# Substitutions in a minibinder against a bacterial Ryr domain-containing protein

The target was the ryanodine receptor Ryr domain-containing protein of Ectothiorhodospira shaposhnikovii.

Target sequence: MLDILGIARVAHETNRAYCRSLGDASQPSWRDTPGWQVDSAAKGVLAIRDGSVTKPEQSHENWLKEKEETGWKYGPEKDPDKKLHPCMVPFSKLPKEQQMKDHLFFAVVTTLLQKV

Starting binder sequence: DKLLDALKKILKILAKAIAGTPQAKSLSNHKKKIKFIKDNIVILKELFEEVGGSEEEADEIIDEVIDSGDYDLLSDEDVEEFAEAVVKKIKKR

Predicted starting complex, target first:
């Protein structure tokens, strides 16, 4: 039986596999994932379970709102010192690969929630 | 049984997402296909362990499916055949 953290683990490893297929091996395995990222994934699962996120786009919208509230803006390359992020655009303007990450998270989480 | 249906759905979703990327479409040779399958297999092992299976059972099932066919994960048909073969062997255990 999968609990919230178990669902977050599967969603994380699904995203990690997808990133690796794009040539990005920077995501740690779940075992090595820092606590803030574990917590973020768990909150994402809870948001879907509780009905506050009903579409993949809403996960991006929530992330975007949080970044805007903490002073981040769009930049073509990520720069944490200047608080610039290339994904600070509407969901429809994200590269298809970035949109797919939100779709994968939502699909995995909803599939596993329906089986618990 | 319902959890096994979820495993099948997740594997198909992930494989189709990866197969649709430009990077995966460039992976046409045998070594790249094996590497792509192994990356998907990591997610299957995580799910199999969550349902109470052992890592050895997951490794055996994955090895059996890989050895039983020459799957082209750029082919929608082969992705579906791979996913079905994995689920079928899980159900027999």

All structures and binding outcomes described here were computed predictions, and none was measured experimentally.

## 1. p.His30Phe

The substitution p.His30Phe, in binder helix 3, ranked lower than the starting design. His30 had no stable contact with the target, yet with phenylalanine the binder could not be placed reliably. The contacts did not explain this.

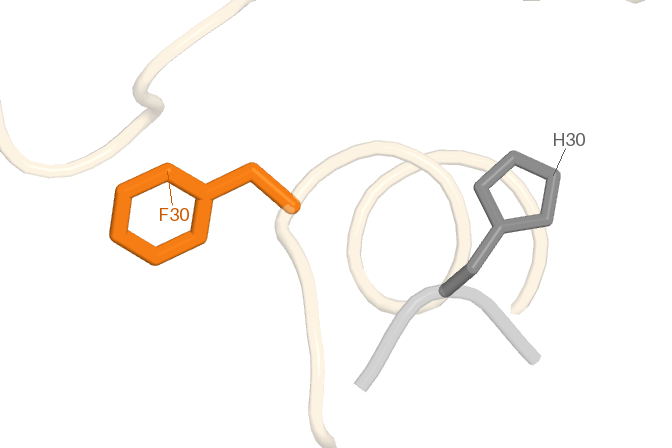
Close-up of p.His30Phe laid onto the earlier pose, with the old side chain gray, the new one orange and no target residue (otherwise blue) near enough to draw. Here and below, any dashes link polar atoms that lie close in one sampled model; the description keeps to bonds found in a majority of the models.

## 2. p.Ala17Leu

In helix 1, p.Ala17Leu also ranked below the start. The alanine had rested against target Tyr18, Met100 and Leu104, whereas leucine gave no dependable binding arrangement. This hydrophobic patch probably had room for little more than a methyl group.

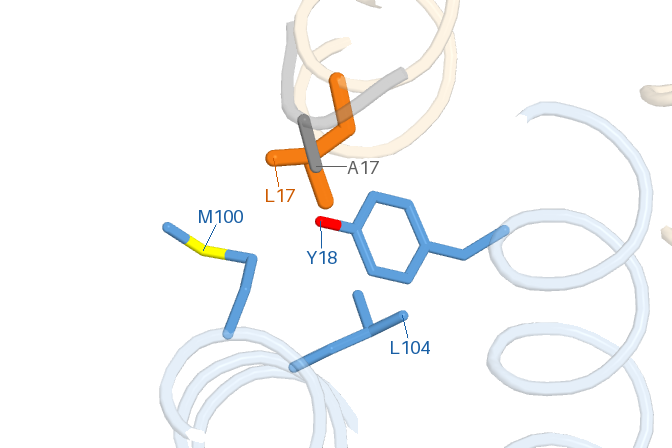
Binder p.Ala17Leu with target Tyr18, Met100 and Leu104.

## 3. p.Ile10Met

Introducing p.Ile10Met into helix 1 lowered the rank. Ile10 had lain against target Val108 and Leu112, and methionine left the binder's position uncertain. A compact, branched side chain may have fitted these aliphatic residues better than a long, flexible one.

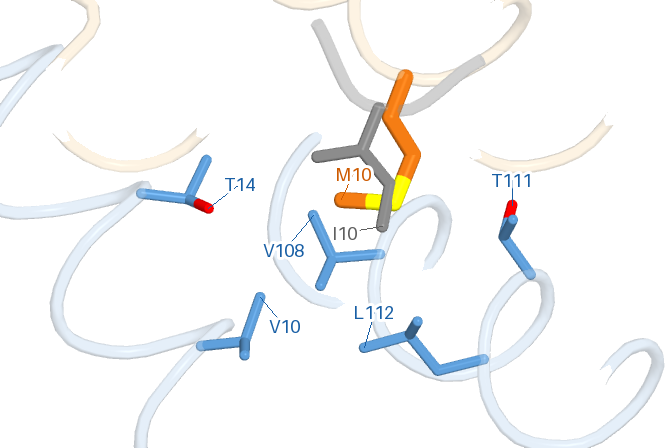
Binder p.Ile10Met with target Val10, Thr14, Val108, Thr111 and Leu112.

## 4. p.Gln23Glu

The helix 2 variant p.Gln23Glu ranked lower than the start. Glutamine had contacted target Leu22, while glutamate produced no convincing complex. Because the two side chains are similar in shape, the negative charge was the likely cause.

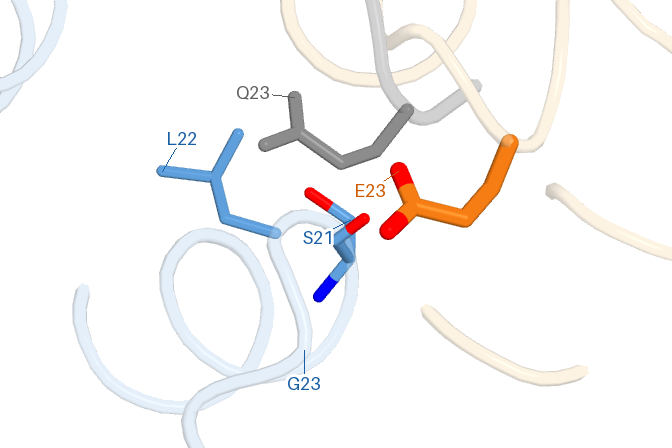
Binder p.Gln23Glu beside target Ser21, Leu22 and Gly23.

## 5. p.Glu46Lys

The charge reversal p.Glu46Lys in helix 3 ranked lower, leaving the starting design as the running best. Glu46 had formed a salt bridge with target Arg9, and the lysine variant could not be positioned with confidence. Placing a positive charge beside that arginine plausibly introduced repulsion.

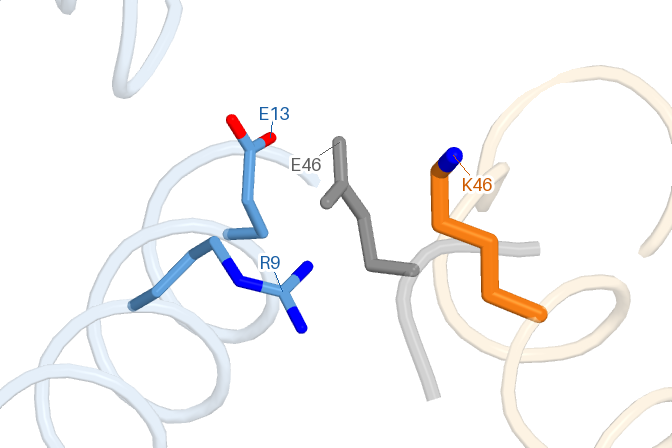
Binder p.Glu46Lys with target Arg9 and Glu13.

## 6. p.Gln23Lys

With p.Gln23Lys, the design ranked higher and became the running best. Lysine gave up the glutamine's contact with target Leu22 and only grazed target Ser21. Meanwhile, binder Asn40 came to lie against that serine and hydrogen-bonded to its backbone. The benefit may therefore have been indirect, since the lysine itself made so little contact.

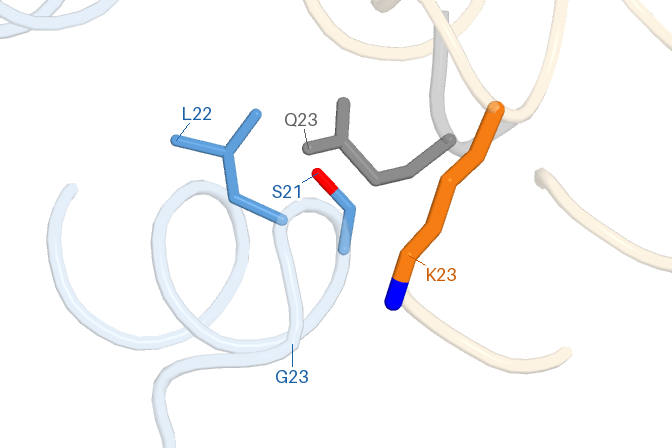
Binder p.Gln23Lys beside target Ser21, Leu22 and Gly23.

## 7. p.Asn40His/p.Glu46Gly/p.Lys88Glu

The combination p.Asn40His/p.Glu46Gly/p.Lys88Glu ranked far higher than the running best, and all three substitutions were carried forward. In helix 3, His40 lost the asparagine's hydrogen bond but lay against target Arg20 as well as Ser21. Gly46 made no lasting contact, which removed both the salt bridge to target Arg9 and a close approach to the like-charged target Glu13. Position 88, in helix 5, had no steady partner before or after.

The binder also shifted, bringing its Leu3, Leu7 and Ile43 against target Leu2, Val10 and Ala17, respectively. This added hydrophobic packing could account for the gain, but no single substitution could be credited.

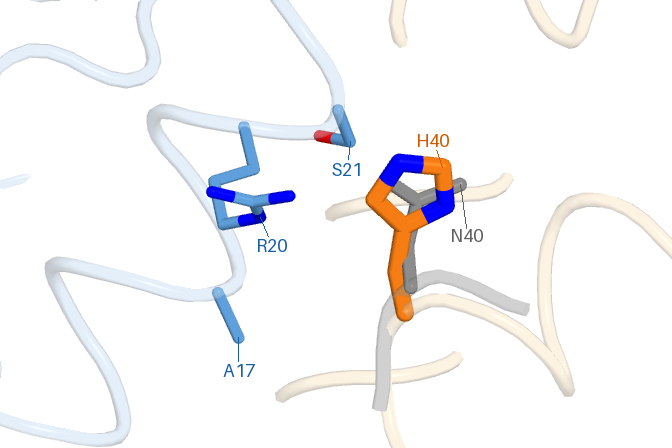
Binder p.Asn40His with target Ala17, Arg20 and Ser21.

## 8. p.Lys45Thr

The rank fell sharply with p.Lys45Thr in helix 3. Neither residue consistently touched the target, but the binder moved. Its Leu7, Leu44 and Leu47 lost contacts with target Val10, Glu13 and Arg9, respectively. New contacts, including a salt bridge from binder Glu49 to target Arg9, apparently did not compensate. Threonine favors helices less than lysine and may have disturbed helix 3.

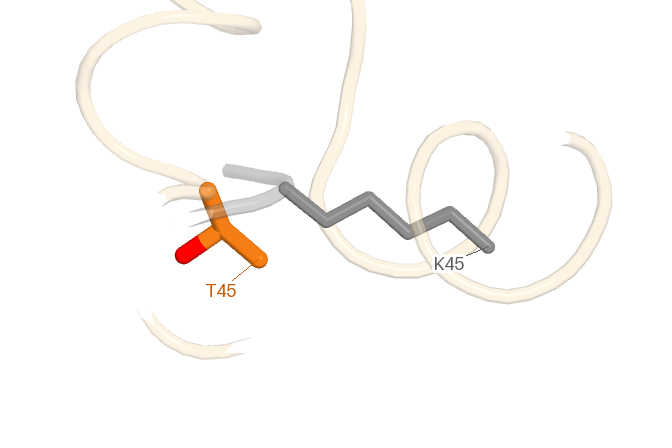
Binder p.Lys45Thr, with no target residue close enough to draw.

## 9. p.Leu44Met

The helix 3 substitution p.Leu44Met ranked about level with the running best and was not retained. Both side chains met target Glu13 and Thr14, and binder Ile43 gained a contact with target Arg16. The site appeared to accept either nonpolar residue.

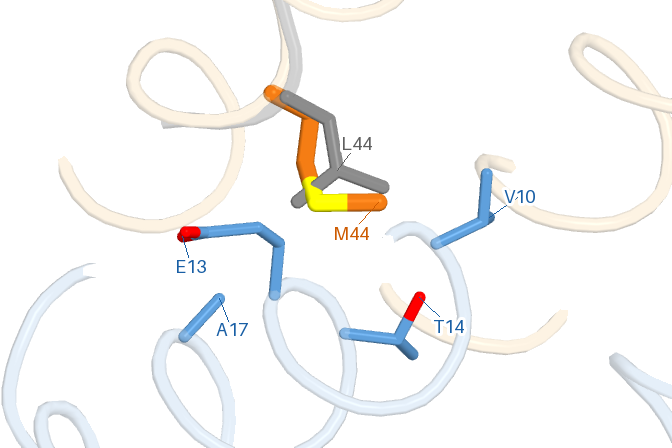
Binder p.Leu44Met with target Val10, Glu13, Thr14 and Ala17.

## 10. p.Glu50Met

A far lower rank followed p.Glu50Met, also in helix 3. Glu50 had formed a salt bridge with target Arg9, and no reliable complex emerged with neutral methionine. With binder Glu46 already gone, this glutamate was probably the arginine's main charge partner.

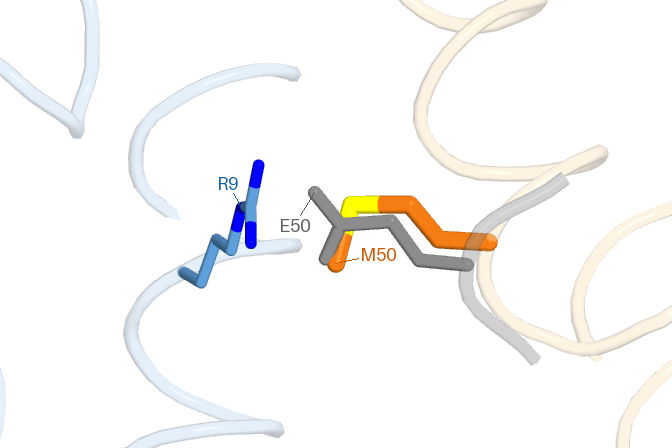
Binder p.Glu50Met beside target Arg9.

## 11. p.Leu14Trp

In helix 1, p.Leu14Trp ranked far below the running best. Leucine had nestled against Thr14, Ala17 and Tyr18 on a target helix, whereas tryptophan left the binding mode unresolved. Its large ring system likely crowded the closely packed helices.

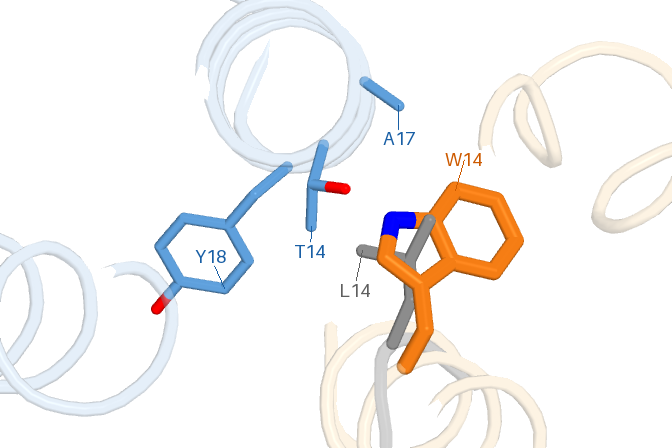
Binder p.Leu14Trp with target Thr14, Ala17 and Tyr18.

## 12. p.Pro22Thr

The design ranked much lower with p.Pro22Thr, at the start of helix 2. Proline had sat against target Glu97, which threonine scarcely reached. Binder Leu44 and Val87 also lost contacts with target Glu13 and Phe106, respectively. These distant losses suggested that the rigid proline helped orient the binder's helices.

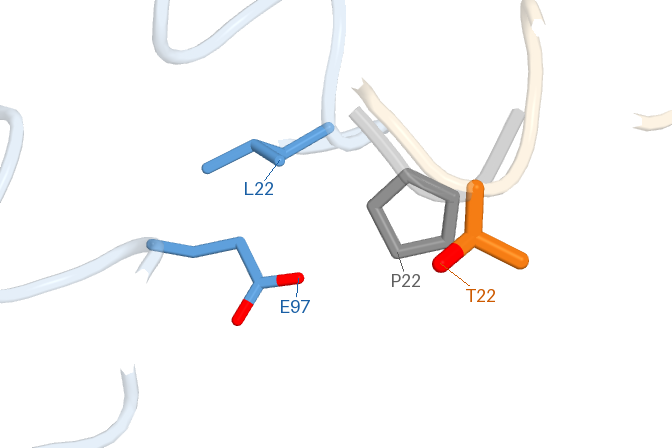
Binder p.Pro22Thr with target Leu22 and Glu97.

## 13. p.Lys91Arg

The rank was essentially unchanged by p.Lys91Arg in helix 5, and it was not kept. Lysine had only brushed target Thr54, while arginine hydrogen-bonded to that residue's backbone and leaned on target Phe106. The cost of ordering a long, solvated side chain may have offset these contacts.

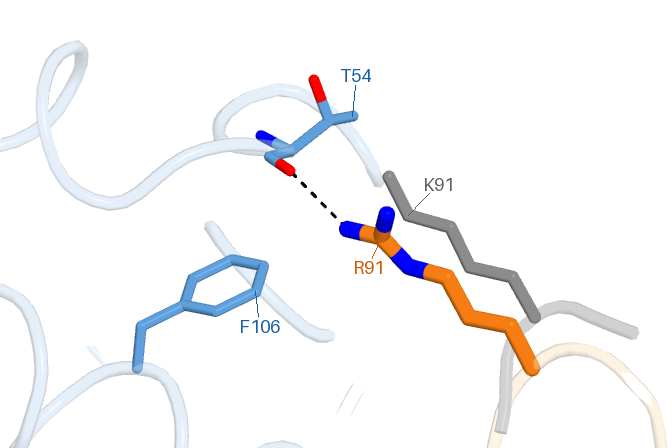
Binder p.Lys91Arg with target Thr54 and Phe106.

## 14. p.Leu3Glu

Near the beginning of helix 1, p.Leu3Glu ranked higher and gave a new running best. Leucine had contacted target Leu2, whereas glutamate hydrogen-bonded to its backbone and lay against target Met1. Binder Val51 now met target Leu2, and binder Leu47 reached target Glu13. The carboxylate may have secured the target's N-terminal loop while the valine supplied the nonpolar contact.

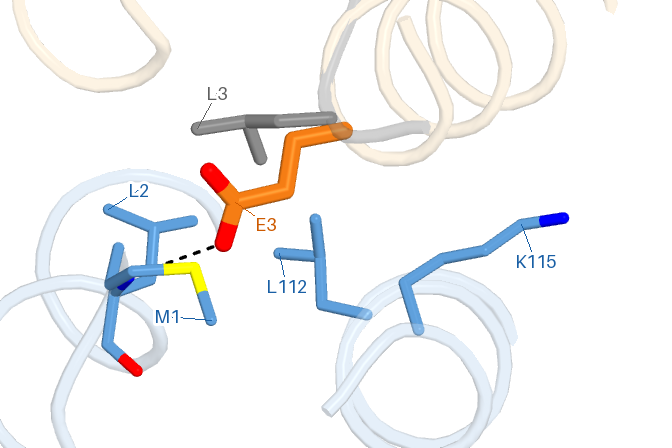
Binder p.Leu3Glu with target Met1, Leu2, Leu112 and Lys115.

## 15. p.Val79Pro

The helix 5 variant p.Val79Pro roughly tied with the running best and was not adopted. Valine had made only marginal contact with target Met100, while proline fitted against target Lys96, Gln99, Met100 and His103. Binder helix 1 also gained contacts, but binder Val87 parted from target Phe106, possibly cancelling the gains.

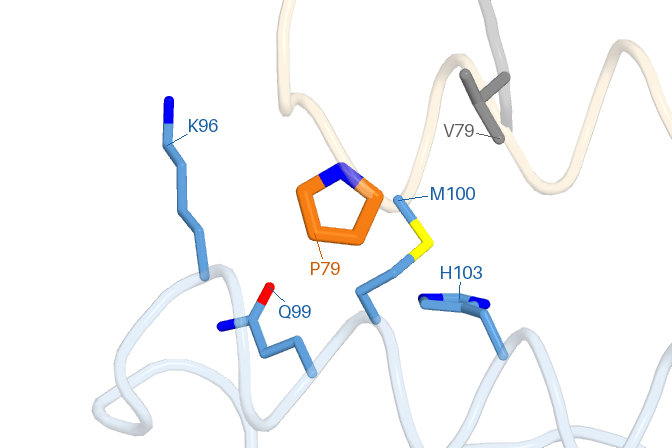
Binder p.Val79Pro with target Lys96, Gln99, Met100 and His103, the old binder laid onto the new pose.

## 16. p.Asp5Arg

Reversing a helix 1 charge with p.Asp5Arg made no appreciable difference to the rank, and the running best stood. Neither side chain engaged the target steadily, consistent with a position facing solvent.

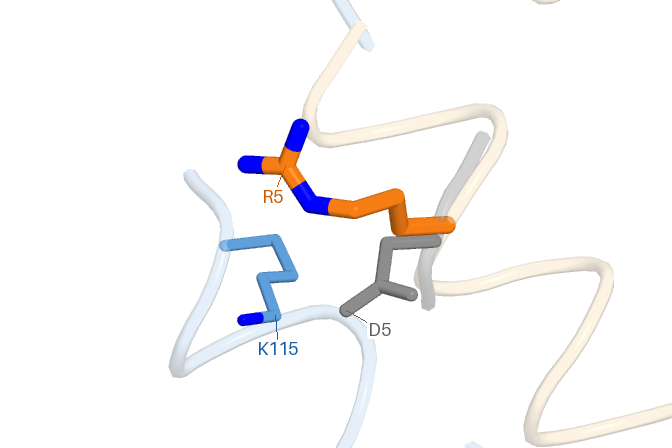
Binder p.Asp5Arg with target Lys115.

## 17. p.Ala17Leu

Repeated on the running best, p.Ala17Leu ranked far lower. Alanine had still rested on target Tyr18, Met100 and Leu104, and leucine again prevented a trustworthy placement. The substitutions elsewhere had apparently made no more room at this site.

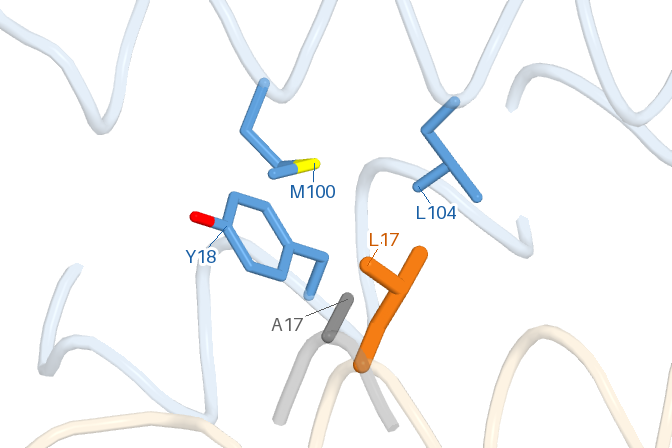
Binder p.Ala17Leu among target Tyr18, Met100 and Leu104.

## Final design and target preferences

The best design overall came from trial 14 and carried p.Leu3Glu/p.Gln23Lys/p.Asn40His/p.Glu46Gly/p.Lys88Glu. It ranked far higher than the start, and its interface was predicted with confidence.

Final binder sequence: DKELDALKKILKILAKAIAGTPKAKSLSNHKKKIKFIKDHIVILKGLFEEVGGSEEEADEIIDEVIDSGDYDLLSDEDVEEFAEAVVEKIKKR

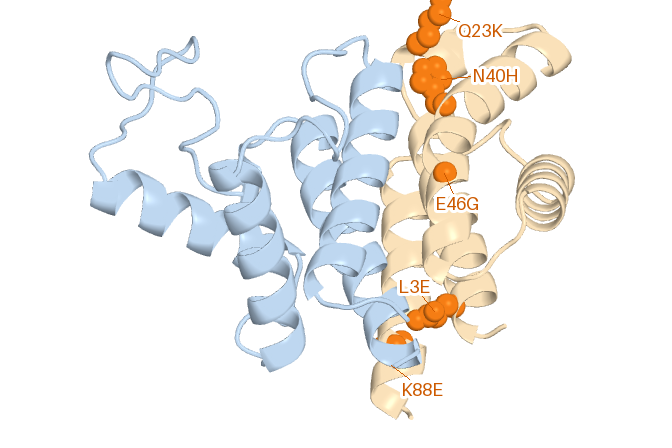
The final complex, with the target pale blue, the binder pale orange and side chains that differ from the start as orange spheres.

The predictions favored a closely fitted, largely nonpolar face against the target's helices. On binder helix 1, this meant branched Ile10 against target Val108, Thr111 and Leu112, medium-sized Leu14 against target Thr14 and Tyr18, and small Ala17 against target Tyr18, Met100 and Leu104. Binder helix 3 extended the surface through Phe36, His40, Ile43, Leu44, Leu47 and Val51, with methionine tolerated at position 44. Binder helix 5 added Glu80, Val87 and Ile90, which were not varied.

Among polar residues, the predictions favored glutamate at binder position 50 to pair with target Arg9, glutamate at position 3 to meet the backbone of target Leu2, and lysine at position 23. Binder His40, Gly46 and Glu88 were supported only as a group.

The predictions disfavored extra bulk at binder positions 14 and 17, methionine at 10 or 50, glutamate at 23 and lysine at 46. They also penalized threonine in place of binder Pro22 or Lys45 and phenylalanine in place of His30, although the last two positions had no steady contact with the target. Added contacts alone, as at binder positions 79 and 91, were not enough to improve predicted binding.